# A minibinder against an MBG domain-containing protein

Target, an MBG domain-containing protein: MARHTIPITNGKGSIELVNGNYRATVVANGYDASTLNPKEISIVEGTNNYTFTVSGNGTLTLHVTDTGEKVSGIQVVGAKFIITDETGTTQGKEATTNQDGNALFENVPYYETNSPVIYYKQISSDGAHTFDDSVKSVIMNEQNITVEIENPNAPERNITLTDASYPSIVIKDAQITLENS

Starting minibinder: SSSSSVIIKVTYEDLKPYNLNAEQMRLAGNALVRGFRRIDDVEELLRLKVVPGPDSVTVLLALRVGGEVRYYRAAVDSDDVLTFEEVPEAEVN

A model of the two together, with the target as the first chain:
Amino acid sequence: MARHTIPITNGKGSIELVNGNYRATVVANGYDASTLNPKEISIVEGTNNYTFTVSGNGTLTLHVTDTGEKVSGIQVVGAKFIITDETGTTQGKEATTNQDGNALFENVPYYETNSPVIYYKQISSDGAHTFDDSVKSVIMNEQNITVEIENPNAPERNITLTDASYPSIVIKDAQITLENS
Amino acid sequence: SSSSSVIIKVTYEDLKPYNLNAEQMRLAGNALVRGFRRIDDVEELLRLKVVPGPDSVTVLLALRVGGEVRYYRAAVDSDDVLTFEEVPEAEVN
Repeated sequence: MARHTIPITNGKGSIELVNGNYRATVVANGYDASTLNPKEISIVEGTNNYTFTVSGNGTLTLHVTDTGEKVSGIQVVGAKFIITDETGTTQGKEATTNQDGNALFENVPYYETNSPVIYYKQISSDGAHTFDDSVKSVIMNEQNITVEIENPNAPERNITLTDASYPSIVIKDAQITLENS
Repeated sequence: SSSSSVIIKVTYEDLKPYNLNAEQMRLAGNALVRGFRRIDDVEELLRLKVVPGPDSVTVLLALRVGGEVRYYRAAVDSDDVLTFEEVPEAEVN
């Protein structure tokens, strides 16, 4: 059985290859080789581009809690995160914290030596908290990593409503409605 | 208002017996956080009850506050509106 090894650089490789049926395997640090898809391909006349997928072997959990001063340990449910590149551009993966306060990213690459760096950011919270929306990173040097994240309470805002013509007149009963756009 | 020297810990394990779904848990957590912000001098959490409703979650609290036992209701609805008031003991117990 002839073996054809194709080096992959930045997700791309090429090889001169005759038509036929081939069984594929992969070696990729941080990935589970058994998840290679397809495991068999047909190289045919007229088709020159072939795509394989493989899944990472680790998980990243983002656990979000409130930073309140009077009660602690309350998980923030509904906070949303995305996986990004180093510059904050989305990589299309999103996770939202569940009832345990956990947002889970599965199939994240992991290996102990020269471990991958994964970038993420929070894009929203639960409506009652503020959050830091800057790009964060984590080194996947363990297969299952939990990062602890705090979201502060939304600050109290003080609203004043006054008579435009006679400022000393006190407006006793009123309602102002603010709608988020 | 000034912060208390006592921080009350309430986690998922305290809320788990109420079998809340994700939205109900979000509302319950918000009711706890925002409700406690309105209470000065909390010394101890004596009782916690959670009452889920169709579009809101109510948290009932018995607290030691300034050496006395006081009772509160904090509710947050699906529009994130908080209703908070001190209530009679019978509402909590």

The site consisted mostly of target loops. An extended binder loop ran alongside target Lys70 to Ile74, with binder Ile8 and Val10 making main-chain hydrogen bonds. Tyr12, on the binder's first helix, lay against target Gln75, Gln99 and Asp100. The binder's second helix covered target Val71, Ile74 and Val77 and reached Asp126 and Ala128. Just beyond that helix, binder Asp40 formed a salt bridge with target Lys70.

All structures and binding outcomes here were predicted by computer, and none was measured. Each variant was made from the best design so far, called the template.

## The face of the second helix

The binder bearing p.Arg26Lys/p.Gly29Leu was predicted to underperform the template. Arg26 had rested on target Val77 and Asp126 and hydrogen-bonded to the Asp126 backbone, whereas the shorter lysine kept only Val77. Gly29 had grazed target Ile74, and leucine reached Asp66, Ile74 and His129. The lost arginine contacts or crowding by leucine could have been responsible, but the mutations were not separated.

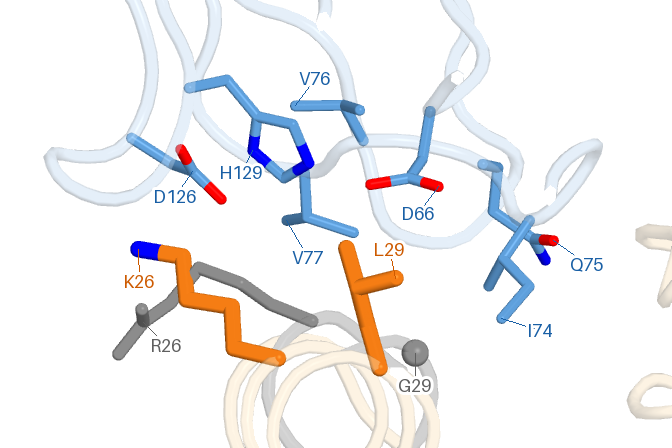
The p.Arg26Lys/p.Gly29Leu mutations near target Asp66, Ile74, Val77, Asp126 and His129, with old side chains gray, new ones orange and target residues blue. These views use one predicted model apiece and draw its polar contacts as dashes; the text follows the consensus of the predictions, so the two can differ.

The predicted affinity of the p.Val33Lys variant came out behind the template's. Valine had packed against target Asp66 and Ile74, while lysine made a salt bridge to Asp66 and hydrogen bonds to His129 and Asn153. Binder Arg37 traded its bond to target Ala154 for a salt bridge with Glu156, and binder Arg26 stopped packing against target Asp126. The new polar contacts probably did not repay the lost packing and the cost of stripping water from a charge.

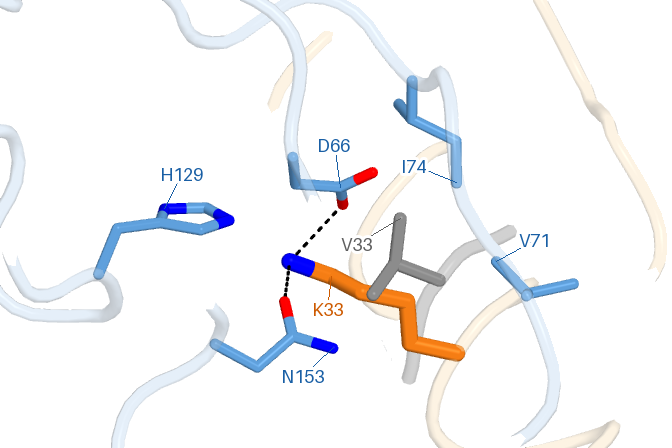
The p.Val33Lys mutation among target Asp66, Ile74, His129 and Asn153.

With p.Val33Ala, modelled binding deteriorated. Alanine gave up the packing against target Asp66 and Ile74 and only brushed Val71 and Asn153, suggesting that a methyl group was too small to fill this space.

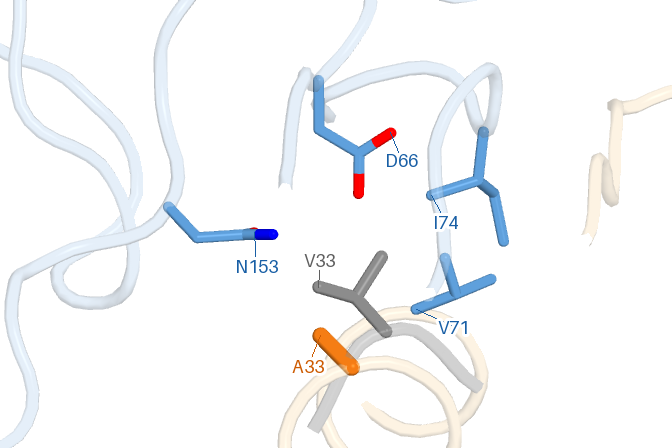
The p.Val33Ala mutation beside target Asp66, Val71, Ile74 and Asn153.

The computed effect of p.Met25Ala/p.Asp40Asn on binding was about neutral, and the template was kept. Ala25 retained methionine's contact with target Gln99 but lost Val77, and Asn40 replaced the salt bridge to target Lys70 with a hydrogen bond. Binder Tyr12 also picked up target His63. Neither original side chain appeared essential, although compensating effects were possible.

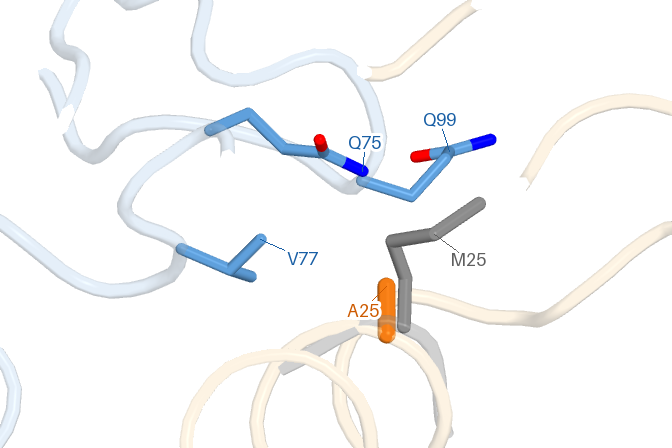
The p.Met25Ala mutation near target Gln75, Val77 and Gln99.

The binder bearing p.Val33Tyr fell far short of the template in predicted binding. It could not be placed reliably on the target, so there were no new contacts to read. A large aromatic ring plausibly did not fit where valine had met target Asp66 and Ile74.

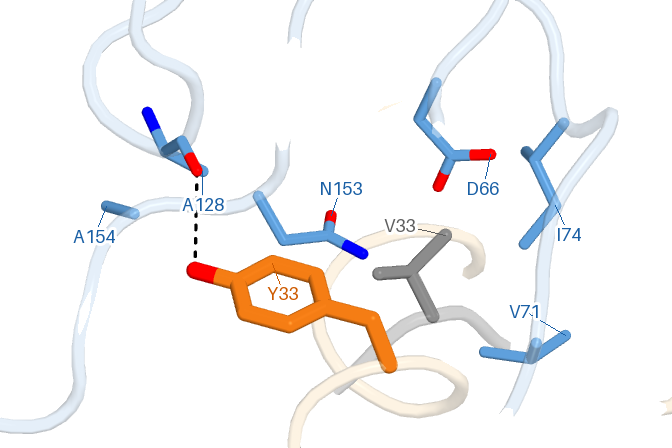
The p.Val33Tyr mutation with target Asp66, Val71, Ile74, Ala128 and Asn153.

## The extended loop and the first helix

The expected affinity of the p.Lys9Leu variant came out far behind the template's. Lys9 had only skimmed target Ser72, yet the variant had no dependable binding mode. The contacts did not explain so large a loss.

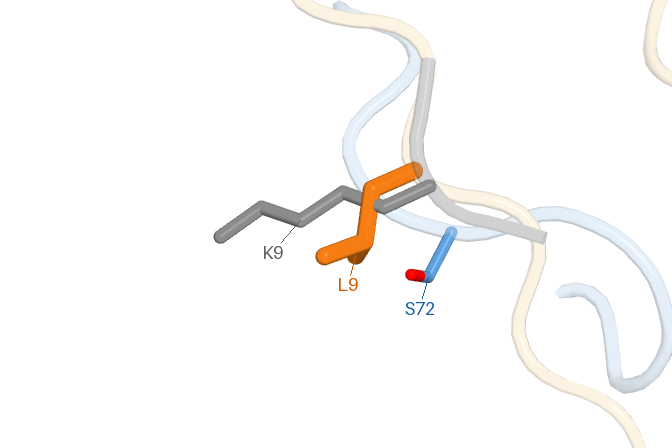
The p.Lys9Leu variant laid onto the template's pose, beside target Ser72.

With p.Tyr12Gln, predicted binding improved, and this variant became the template. Tyrosine had lain across target Gln75, Gln99 and Asp100, with its backbone bonded to Gln75. Glutamine kept the Gln75 packing and hydrogen-bonded to the Gln99 backbone, although binder Val10 lost its main-chain bond to target Ile74. A flexible amide may have suited this polar patch better than an aromatic ring.

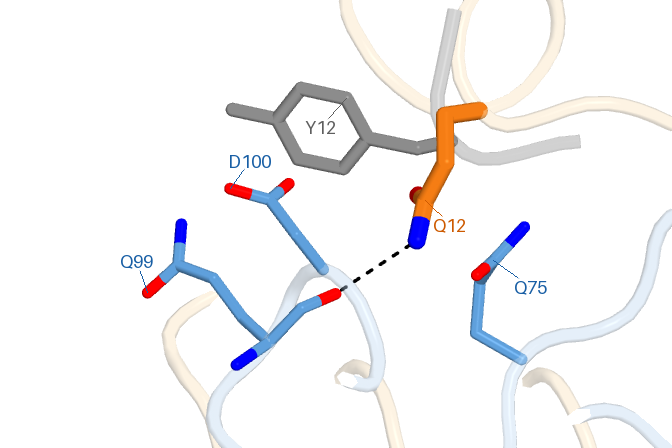
The p.Tyr12Gln mutation against target Gln75, Gln99 and Asp100.

## The edges of the site

The modelled effect of p.Arg37Leu/p.Asp40Glu on binding was detrimental. Arg37 had hydrogen-bonded to target Asn153 and the Ala154 backbone, which a leucine side chain cannot do, and Leu37 made only glancing contact with target Ala154 and Glu156. Glu40 kept the charge but not the salt bridge to target Lys70. The binder's extended loop also rearranged its contacts, with Ile7 leaving target Val71 and Ser72. Either mutation could have contributed.

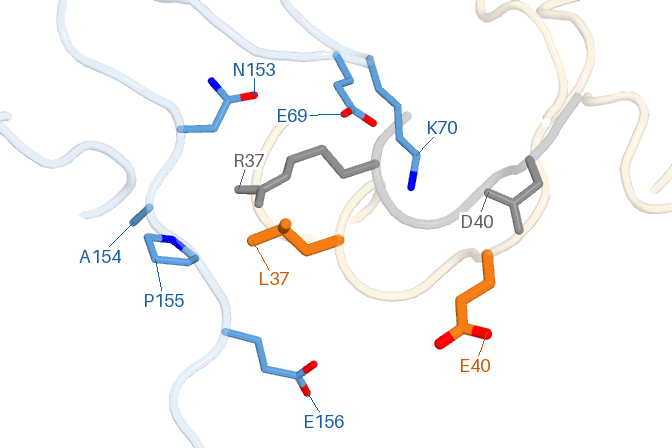
The p.Arg37Leu/p.Asp40Glu mutations near target Lys70, Asn153, Ala154 and Glu156.

The binder bearing p.Ile7Lys/p.Asn30Val was predicted to outperform the template, and both mutations were carried forward. Ile7 had leaned on target Val71 and Ser72, whereas lysine hydrogen-bonded to the backbone of target Gly68. Val30 sat on target Ala128 as asparagine had. Lysine can reach a loop carbonyl and valine is a natural partner for an alanine methyl, so either might have supplied the gain.

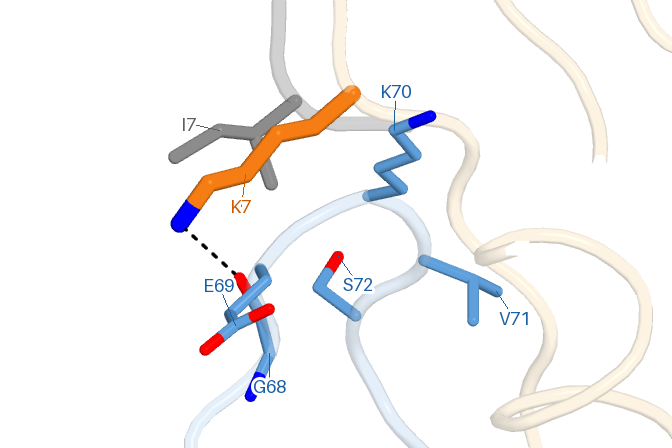
The p.Ile7Lys mutation beside the target loop from Gly68 to Ser72.

## Around target Val71 and Ile74

The computed affinity of the p.Leu32Glu/p.Val33Gln variant came out far behind the template's. Leu32 had covered target Ile74, and Val33 had met target Asp66, Ile74 and Asn153. No trustworthy complex emerged for the variant. Putting a charge and an amide over Ile74 probably spoiled the hydrophobic center of the interface.

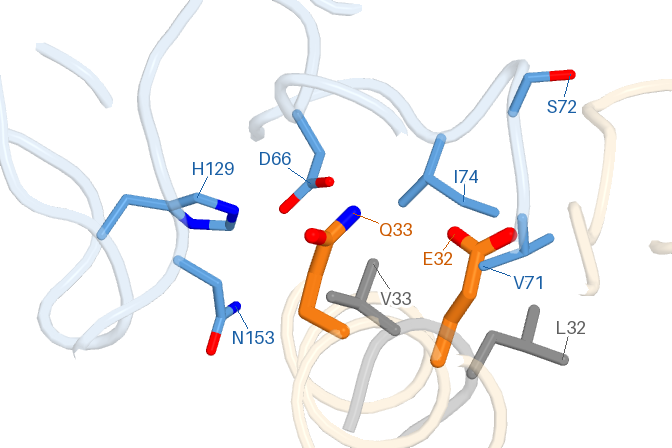
The p.Leu32Glu/p.Val33Gln variant laid onto the template's pose, near target Asp66, Val71, Ile74 and Asn153.

With p.Val10Met, predicted binding weakened. Methionine preserved valine's packing against target Val71 and Ile74 and its main-chain bond to Ser72. Some packing was gained elsewhere, but binder Gln12 lost its hydrogen bonds to target Gln99 and Asp100, and binder Arg26 its bond to target Asp126. The longer side chain may have nudged the binder out of position.

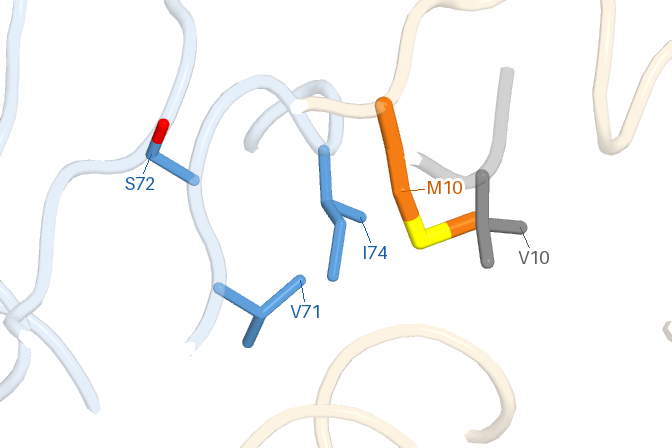
The p.Val10Met mutation against target Val71, Ser72 and Ile74.

The effect of p.Ile8Val/p.Val33Met on modelled binding was unfavorable. Val8 kept the main-chain bonds to target Lys70 and Ser72, but Met33 lost target Asp66 and Ile74, retaining only Asn153. Binder Met25 also came away from target Val77 and Gln99. The contacts made position 33 the likelier cause, though it was not isolated.

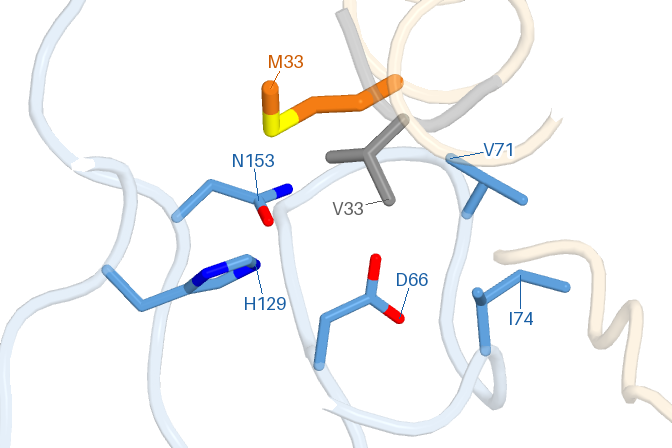
The p.Val33Met mutation among target Asp66, Ile74, His129 and Asn153.

The binder bearing p.Asn21Asp/p.Gly29Val outperformed the template in predicted binding and replaced it. Val29 packed against target Ile74, which glycine had scarcely reached, and Asp21 lightly touched target Gln99, whereas asparagine had had no stable partner. Binder Val10, Thr11 and Gln12 gained contacts along target Gly73 to Gln75, while binder Leu32 left target Ile74 and binder Val33 left target Asp66. Valine filling a small gap was a plausible explanation, but Asp21 could have contributed too.

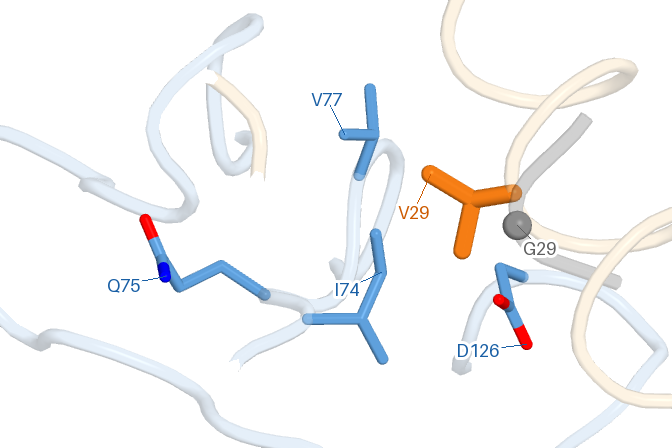
The p.Gly29Val mutation near target Ile74, Gln75, Val77 and Asp126.

## The main-chain pairing and its flanks

The predicted affinity of the p.Ile8Leu/p.Gln12Trp variant trailed the template's. Leu8 maintained the backbone bonds to target Lys70 and Ser72. Trp12 spread over target Gln75, Gln99 and Asp100 but lacked glutamine's bonds to the Gln75 and Gln99 backbones, and binder Val10 lost its bond to target Ser72. As with tyrosine, this suggested that aromatic packing here was worth less than an amide's hydrogen bonds.

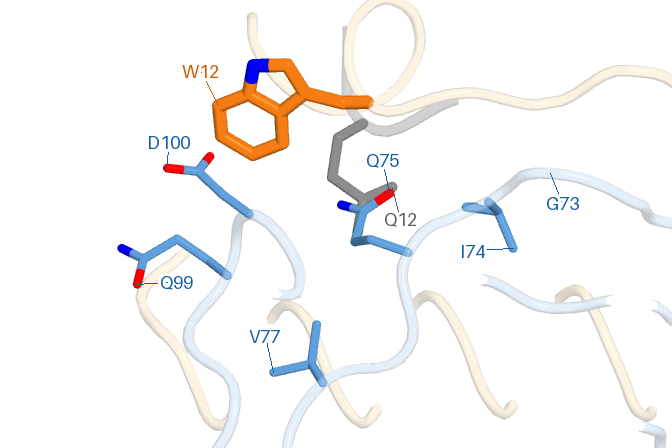
The p.Gln12Trp mutation against target Gln75, Gln99 and Asp100.

With p.Lys7Arg, computed binding was essentially unchanged, so lysine stayed. In this template Lys7 only brushed target Glu69 and Lys70. Arginine lay against both and against Ser72, and bonded to the target Gly68 backbone. The extra contacts brought no clear benefit, perhaps because ordering a long side chain has its own cost.

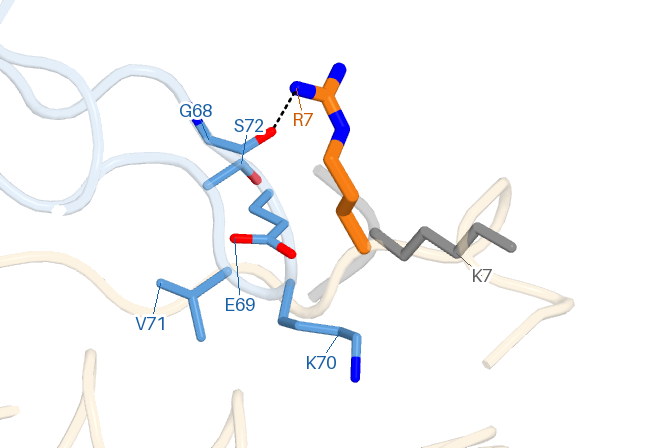
The p.Lys7Arg mutation beside target Gly68, Glu69, Lys70 and Ser72.

The predicted effect of p.Ile8Arg/p.Arg34Tyr on binding was strongly detrimental. Arg8 lost the main-chain pairing with target Lys70 and Ser72. Binder Lys9 now engaged target Glu69 and Lys70, while binder residues 10 to 12 lost contacts along target Gly73 to Gln75. Tyr34 kept arginine's bond to the target Gly127 backbone and added packing against Ala128. This pointed to a displaced binder loop, though it did not clear Tyr34.

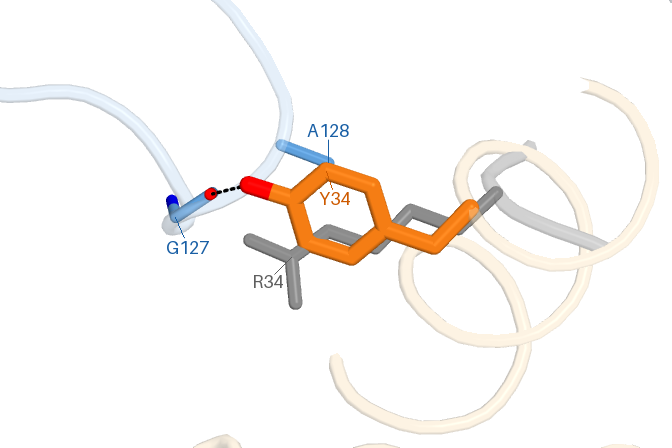
The p.Arg34Tyr mutation next to target Gly127 and Ala128.

The binder bearing p.Ile8Val/p.Asp40Glu was predicted to perform much like the template and was not adopted. Val8 preserved the pairing with target Lys70 and Ser72, Glu40 reduced the Lys70 salt bridge to a marginal contact, and binder Leu32 regained target Ile74. This tolerance suggested that Met33 and Leu37 had been the costly members of the earlier pairs.

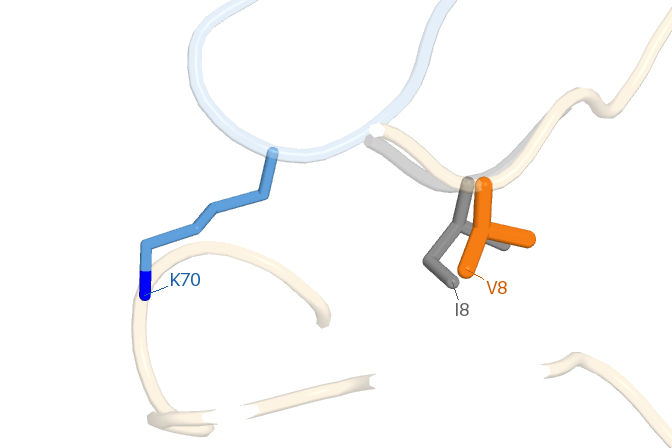
The p.Ile8Val mutation beside target Lys70.

## The whole interface

The best design carried p.Ile7Lys/p.Tyr12Gln/p.Asn21Asp/p.Gly29Val/p.Asn30Val. Its predicted binding was far better than the starting design's, and its interface was modelled with confidence.

Final minibinder: SSSSSVKIKVTQEDLKPYNLDAEQMRLAVVALVRGFRRIDDVEELLRLKVVPGPDSVTVLLALRVGGEVRYYRAAVDSDDVLTFEEVPEAEVN

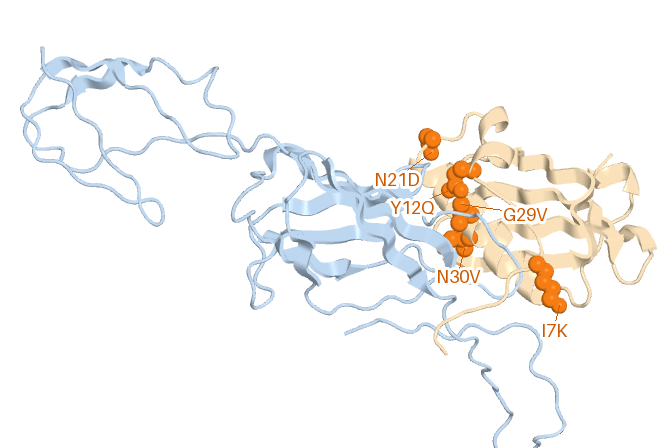
The final complex, with the target pale blue, the binder pale orange and the side chains that differ from the start shown as orange spheres.

The predictions favored a binder that paired its backbone with the target's Lys70 to Ile74 loop through positions 8 and 10. Isoleucine or valine served at 8, and valine beat methionine at 10. Lys9 was worth keeping despite its slight contact, lysine and arginine were comparable at 7, and position 12 favored a glutamine able to bond to the target backbone.

On the second helix, they favored compact hydrophobic side chains: Val29 over target Ile74, Val30 on target Asp126 and Ala128, and Val33, which ended against target Ala128 and His129. The first two arrived with other mutations, so their individual value remained an inference. Binder Phe36, never varied, covered target Val71, and arginines at 26, 34 and 37 bonded to the surrounding target backbone. Binder positions 25 and 40 appeared more forgiving.

The changes to avoid, by these predictions, were smaller, longer, aromatic or polar replacements for Val33, leucine at 9 and aromatic rings at 12. Paired mutations also cast doubt on a charge at 8 or 32, leucine at 29, and the loss of Arg26 or Arg37.